# An antibody against the strands of a bacterial DNA-binding protein

The surface we are looking at is mostly β-strand. On one side, a hairpin offers a phenylalanine and a proline beside a helix. On the other, arginines, a lysine and glutamates make a patchwork of charge. The target is the SSB domain of the single-stranded DNA-binding protein of *Mycobacterium tuberculosis*, and our binder is an antibody Fv.

Target sequence: MAGDTTITIVGNLTADPELRFTPSGAAVANFTVASTPRIYDRQTGEWKDGEALFLRCNIWREAAENVAESLTRGARVIVSGRLKQRSFETREGEKRTVIEVEVDEIGPSL

Starting antibody: VH: QVQLVQSGAEVKKPGSSVKVSCKASGGSFFYYEISWVRQAPGQGLEYLGWIDIDDGESKYNEKFKGRVTITADKSTSTAYMELSSLRSEDTAVYYCARDDGDSPEGWGLGYWGQGTMVTVSS VL: DVVMTQSPLSLPVTLGQPASISCRSSQSLYHRKIGNLLYWFQQRPGQSPRRLIYKATNRTSGVPDRFSGSGSGTDFTLKISRVEAEDVGVYYCMQLLEAPITFGQGTKLEIK

The two are predicted to dock like this:
Amino acid sequence: MAGDTTITIVGNLTADPELRFTPSGAAVANFTVASTPRIYDRQTGEWKDGEALFLRCNIWREAAENVAESLTRGARVIVSGRLKQRSFETREGEKRTVIEVEVDEIGPSL
Amino acid sequence: QVQLVQSGAEVKKPGSSVKVSCKASGGSFFYYEISWVRQAPGQGLEYLGWIDIDDGESKYNEKFKGRVTITADKSTSTAYMELSSLRSEDTAVYYCARDDGDSPEGWGLGYWGQGTMVTVSS
Amino acid sequence: DVVMTQSPLSLPVTLGQPASISCRSSQSLYHRKIGNLLYWFQQRPGQSPRRLIYKATNRTSGVPDRFSGSGSGTDFTLKISRVEAEDVGVYYCMQLLEAPITFGQGTKLEIK
Repeated sequence: MAGDTTITIVGNLTADPELRFTPSGAAVANFTVASTPRIYDRQTGEWKDGEALFLRCNIWREAAENVAESLTRGARVIVSGRLKQRSFETREGEKRTVIEVEVDEIGPSL
Repeated sequence: QVQLVQSGAEVKKPGSSVKVSCKASGGSFFYYEISWVRQAPGQGLEYLGWIDIDDGESKYNEKFKGRVTITADKSTSTAYMELSSLRSEDTAVYYCARDDGDSPEGWGLGYWGQGTMVTVSS
Repeated sequence: DVVMTQSPLSLPVTLGQPASISCRSSQSLYHRKIGNLLYWFQQRPGQSPRRLIYKATNRTSGVPDRFSGSGSGTDFTLKISRVEAEDVGVYYCMQLLEAPITFGQGTKLEIK
């Protein structure tokens, strides 16, 4: 949609995707991608791993069922989706903000 | 960890409307889904409908076609269920319930509000 | 709609004895990637429902191991191996395979 912040990430699933049906009958799969960026080290002239980024993802409907059938913990994937900020209030009244990825496309990274 | 707090009891006349609120806190970051279920005195559980608080998409049990409206206020994490054209058989405890997408244990309406008694009497 | 039928509807049980509740659906609740989309709830007097079992056989955290679920497809069973006084209440099965979600009629468990 217009104005959405899109992202493409490459990383590995930290656990098997969890598939469920919502009360409305829609399938959804939830999973986390660990993305480790590559950083050029000017001193050695080599690329090295940066700090891992963990992004929580959800994917809907037929694609959710396909993800649950095809991918398992450790699978390396390319994910394209939209960043979605969600704020909520803890029971203690503290405001918390999280970033999620609403997945548009996902595939194996070979 | 998920907490659902509902508005207080209501006494209504036949033909009027009632609007019950459900404020959610804690829980899963994946999505913010609230279901509504009612229970007449001495009776079983009956599903009314569902809403995604984040985008406002809702679905209703066809049994209540035209009488139930489910809405949400994302800024306060509050869902609302409004039942119109009330009848005596609508006397019931109304519950909100939610899944927790982070854990399979939260799936299938793992978290419930305390319930709101709605009494319809002349 | 998927019709969920429980039996018995009333279940008086002697303290310390086993109890068994049946739930039958009008169509299979089995999904090949998820398993059986059948859930069991307990409602103690004056309280909200509490989920005991998810996906037919899995106990929710904090639920005593005297509760167990079994079955597949259209026929499901909730068992309590040794009934305690705190188990008094109404038990419901629920399906989450086909919208709208539907519940069984409830089984009222009482101590004799």

Every structure here is computed, and every effect comes from scoring a predicted interface, with nothing measured. Antibody residues carry H: or L: for the heavy or light chain, numbered sequentially along each, and target residues have no prefix. Each candidate is built on the best design so far, the parent sequence, and compared with it.

## The first loop of each chain

We begin in CDR-H1 with H:F30S and H:Y31D. The phenylalanine lies against N30, R56 and C57, and the tyrosine against R20 and W60. The pair is predicted to be harmless but no improvement, so the parent stays. The serine hydrogen-bonds to N30, R56 and E100, and the aspartate forms a salt bridge with R20. These polar bonds may roughly repay the lost aromatic packing.

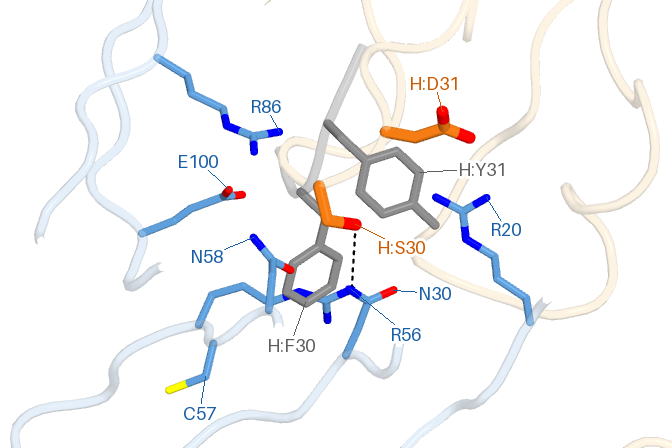
H:F30S and H:Y31D near R20, N30, R56 and E100, with old side chains gray, new ones orange and target residues blue. The close-ups each come from a single predicted structure, whose polar contacts are dashed; the text follows the consensus of the predictions, so the two can differ.

On the light chain, take L:I34Y with L:L96I. The original isoleucine covers L19, R20 and F21, while the leucine meets F21 and P23. This candidate comes out far behind in the prediction. It has no reliable placement on the target, so we cannot read its contacts. Perhaps the hairpin cannot accommodate the added bulk or the altered branching.

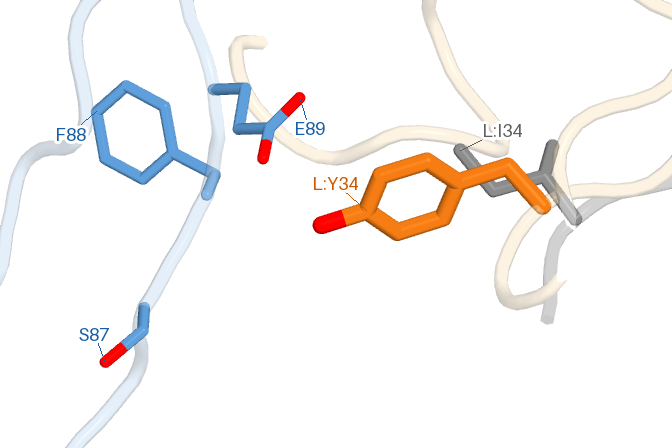
L:I34Y with S87, F88 and E89, the parent antibody overlaid on the candidate's pose.

Now consider H:F29S and H:F30S, which remove one ring from V98 and another from N30, R56 and C57. The result is a poorer predicted binder. The serines find hydrogen bonds to R86 and E100, but the antibody shifts, and H:K23 and H:G26 both let go of E89. The new bonds apparently fall short of replacing what is lost.

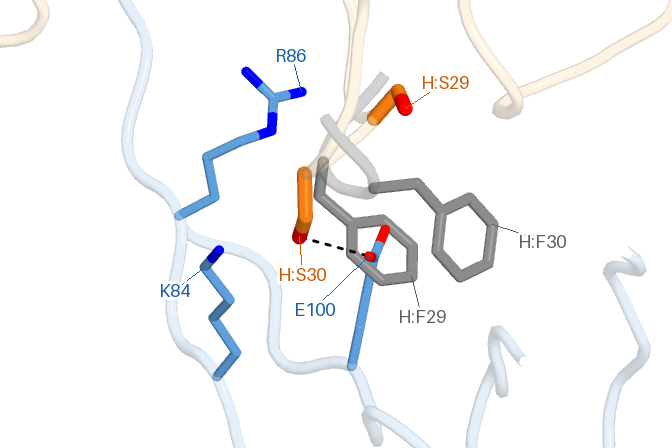
H:F29S and H:F30S near K84, R86 and E100, with the parent superimposed on the new pose.

Suppose we pair H:F30S with H:Y32N, giving up that same ring at H:30 and a tyrosine that only grazes R86 and F88. The prediction is about level with the parent, which we keep. The serine bonds to R56 and, through its backbone, R86, while the asparagine stays peripheral. Again, polar contacts seem able to stand in for this phenylalanine.

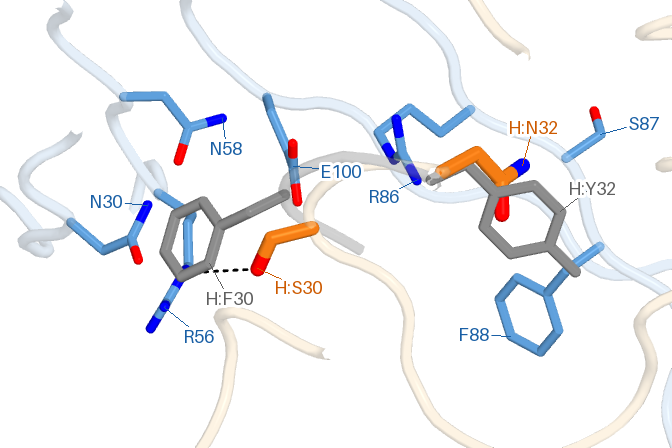
H:F30S and H:Y32N among R56, R86, S87 and F88.

## Around the hairpin and its neighboring strands

The next candidate combines H:D54W and H:W107D. The original aspartate pairs with K84, and the tryptophan rests on E18 and R20. Together the mutations are expected to hurt. H:D107 gains a salt bridge to R20, but H:W54 finds no lasting partner, and the antibody moves, losing its original links to E89. The new charge pair probably cannot cover those losses.

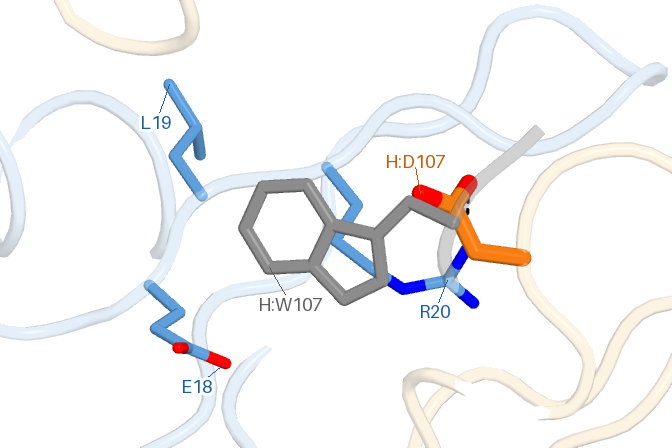
H:W107D beside E18, L19 and R20.

With H:P104I and L:I34L, we change a proline that brushes E18 and the isoleucine spanning L19, R20 and F21. This candidate is inferior by the score. H:I104 makes no consistent contact, L:L34 misses F21, and H:D99 loses its salt bridge to R20. Isoleucine's shape may matter at L:34, although replacing a proline could also loosen CDR-H3.

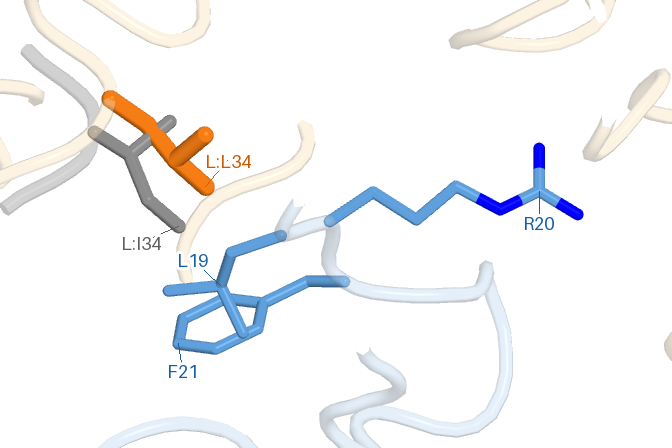
L:I34L next to L19, R20 and F21.

What about H:F29Y with H:E33I? The phenylalanine touches V98, and the glutamate pairs with R20 and leans on T22. The prediction hardly changes, and the parent stands. The tyrosine reaches R56, R86, F88, V98 and E100, hydrogen-bonding to R56, while the isoleucine settles on P23. Broader packing may offset the missing salt bridge.

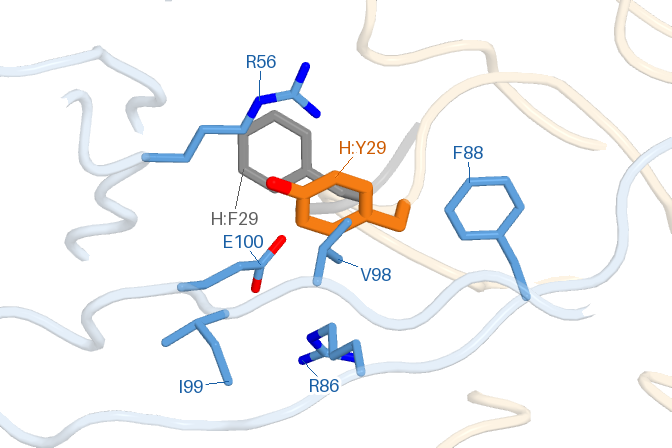
H:F29Y among R56, R86, F88, V98 and E100.

Then come L:H31M and L:A99Y. The histidine sits against F21 and hydrogen-bonds to E65, and the alanine skims the hairpin tip at P23, S24 and G25. The combination is predicted to be very harmful. No dependable binding arrangement emerges, so contacts cannot tell us why. Losing the histidine's polar ring and crowding the tip with tyrosine are both plausible causes.

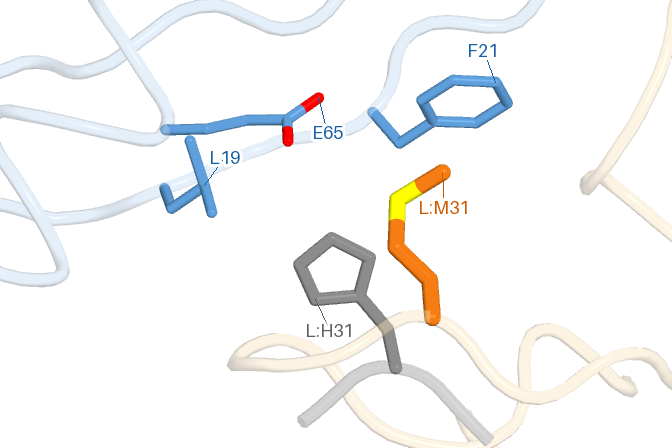
L:H31M with L19, F21 and E65.

## The charged strands and the helix

Back in CDR-H1, H:F29P and H:Y31D replace the ring on V98 and the ring on R20 and W60. This candidate comes out ahead in the prediction and becomes the parent sequence. The proline lies on R86 and the aspartate pairs with R20. The antibody also shifts, taking H:F30 from R56 toward K84 and E102. Proline may favor a useful loop shape, but neither mutation is tested alone.

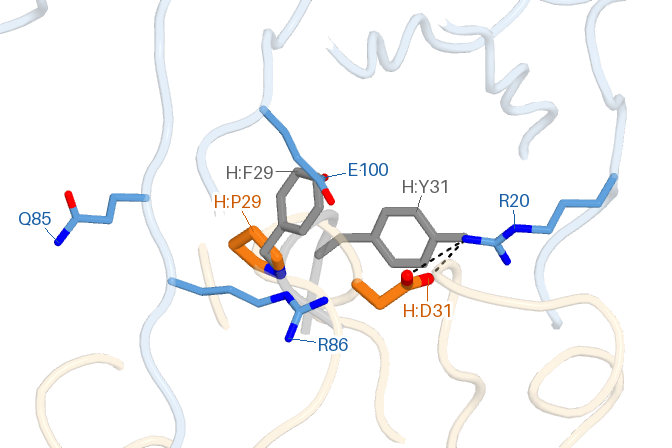
H:F29P and H:Y31D near R20, Q85, R86 and E100, with the earlier antibody overlaid on the new pose.

On that parent we try H:D102L and L:K33L. The aspartate pairs with R86 but sits near the like charge of E100. The lysine touches A68 and hydrogen-bonds to its backbone. The two leucines are expected to help, and both are carried forward. H:L102 lies along R56, and L:L33 meets L19, E65 and E69. Charged side chains have hydrocarbon stems, which may suit leucine, and removing the repulsion from E100 could contribute too.

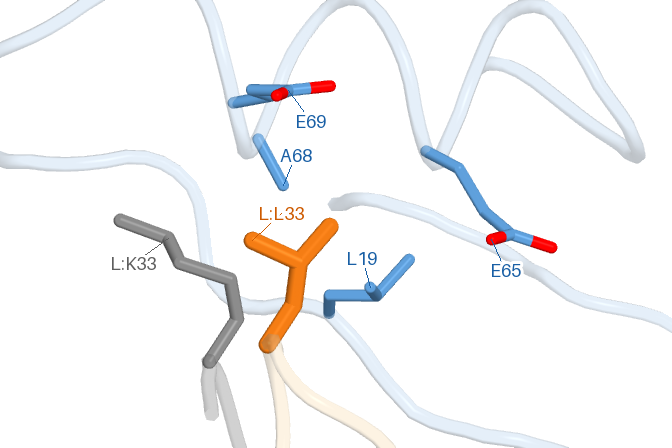
L:K33L beside L19, E65, A68 and E69.

Next are H:Y32N and L:R32H. In this parent the tyrosine both rests on R86 and hydrogen-bonds to it, while the arginine forms a salt bridge with E69. We get a better predicted binder, and it takes over as parent. The asparagine keeps a bond to R86, though the histidine scarcely reaches E69. As the pose shifts, H:G26 bonds to R86, H:S28 to E100 and H:P29 to K84. That reseating of CDR-H1 may explain the gain, which belongs to the pair.

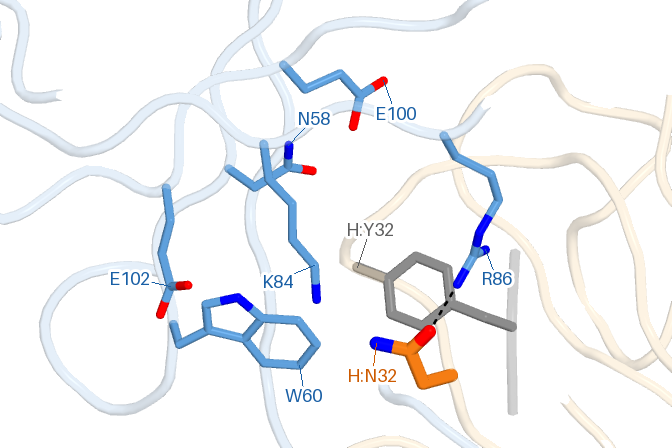
H:Y32N with N58, K84, R86 and E100.

## The third loop of each chain

Here is a single mutation, L:L97R, at a leucine with only glancing contact to F21. It is predicted to be harmless, without benefit, and is not kept. The arginine does settle against F21, as does neighboring L:L96. Extra contacts, then, need not improve the prediction.

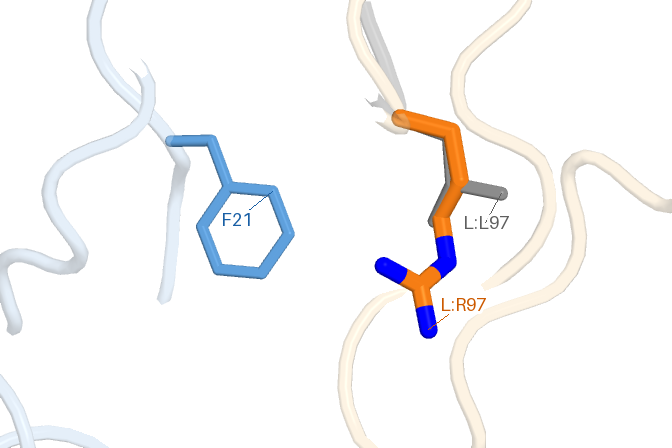
L:L97R beside F21.

Now we introduce two glutamates, H:D100E and L:I101E. The aspartate is at the fringe of R20, and the isoleucine presses on P23. By the score, this candidate is far inferior. H:E100 remains marginal, and L:E101 nearly loses P23. Placing a charge against that nonpolar ring is the likelier problem, though the mutations are not separated.

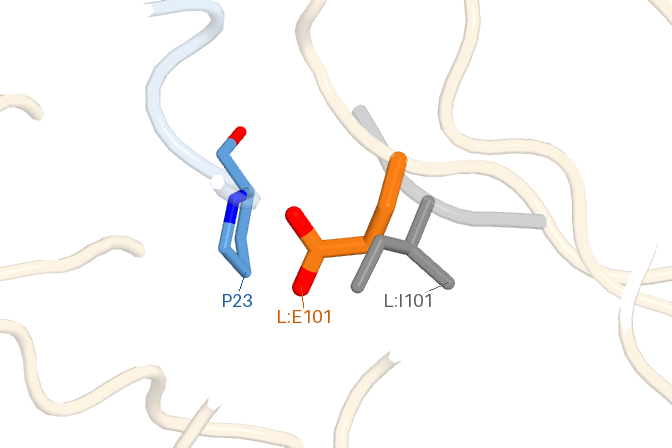
L:I101E next to P23.

Another candidate combines H:L102D with L:L97R. The heavy-chain leucine now lies across R56 and V98, and the light-chain one just brushes F21. The prediction puts it behind the parent. The aspartate gains a salt bridge to R56 but leaves V98, and CDR-H1 loses bonds to R86 and E100. The arginine again meets F21. Because L:L97R alone is neutral, the aspartate is probably responsible, suggesting that nonpolar packing is worth more here than a charge pair.

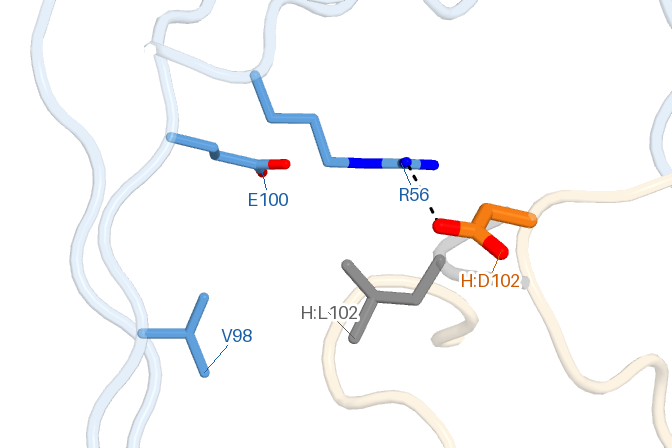
H:L102D among R56, V98 and E100.

## The heavy chain near R56 and N58

One position earlier, H:G101D adds a side chain to a glycine whose backbone hydrogen-bonds to R56. This mutation is predicted to be harmful. The aspartate bonds to N58 and pairs with R86, but it also approaches the negative E100, and H:G26 and H:S28 lose their backbone bonds to R86. It may be competing with CDR-H1 for that arginine.

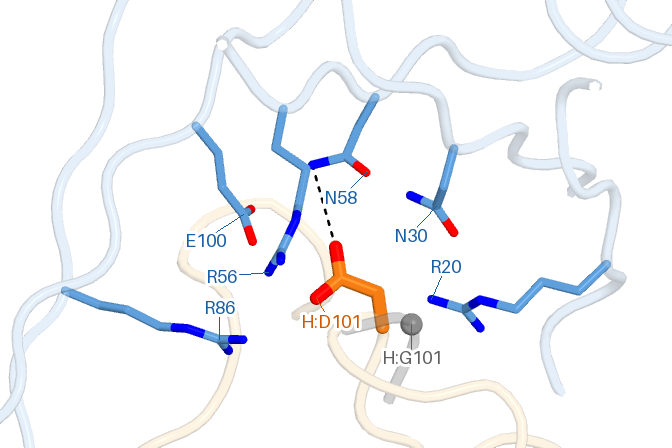
H:G101D near R56, N58, R86 and E100.

We also revisit H:F30S, by itself. In the current parent, this phenylalanine contacts N58, K84, E100, V101 and E102. The serine version is superior by the score and is adopted. H:S30 sits against N58 and hydrogen-bonds to it, although H:P29 and H:D54 lose their bonds to K84. A small hydroxyl group may suit these largely polar surroundings better than a ring. Earlier candidates with this mutation come out level or behind, but they carry second mutations and start from a differently seated loop.

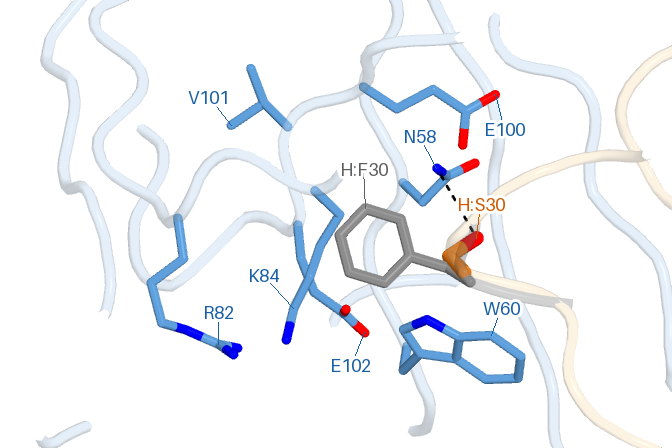
H:F30S with N58, K84, E100, V101 and E102.

## The whole interface

The best design carries H:F29P, H:F30S, H:Y31D, H:Y32N, H:D102L, L:R32H and L:K33L. It is a far better predicted binder than the starting antibody, and its interface is modelled with confidence.

Final sequence: VH: QVQLVQSGAEVKKPGSSVKVSCKASGGSPSDNEISWVRQAPGQGLEYLGWIDIDDGESKYNEKFKGRVTITADKSTSTAYMELSSLRSEDTAVYYCARDDGLSPEGWGLGYWGQGTMVTVSS VL: DVVMTQSPLSLPVTLGQPASISCRSSQSLYHHLIGNLLYWFQQRPGQSPRRLIYKATNRTSGVPDRFSGSGSGTDFTLKISRVEAEDVGVYYCMQLLEAPITFGQGTKLEIK

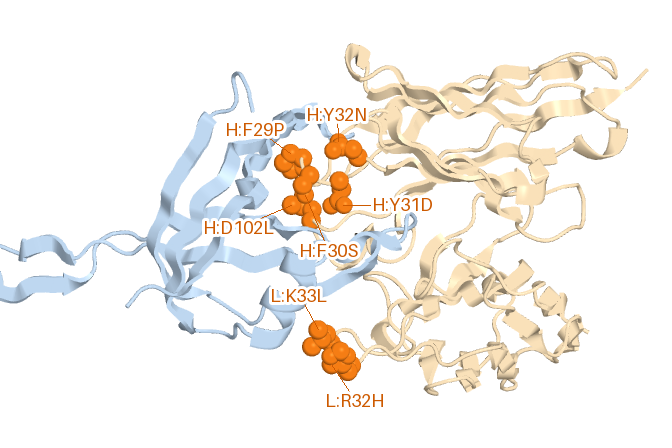
The final complex, with the target pale blue, the antibody pale orange and side chains that differ from the start as orange spheres.

So what does this target want? At the hairpin and helix, the predictions favor well-fitted, mostly nonpolar contacts: L:I34 across L19, R20 and F21, L:H31 on F21, L:I101 on P23, and L:L33 against L19, A68 and E69. R20 takes acidic partners, H:D31 and H:D99.

Across the charged strands, they favor a CDR-H1 with compact side chains. Proline at H:29 supplies packing, serines at H:28 and H:30 bond to E100 and N58, and H:N32 joins the loop's backbone in holding R86. Nearby, CDR-H3 does best with glycine at H:101 and leucine at H:102.

The predictions argue against acids at H:101 and H:102, even when they form salt bridges. With less certainty, because the mutations come in pairs, they also discourage a charge at L:101, reshaping L:I34 or L:H31, and exchanging the residues at H:54 and H:107. On this surface, they favor a new contact mainly when it fits the way the surrounding loop is seated.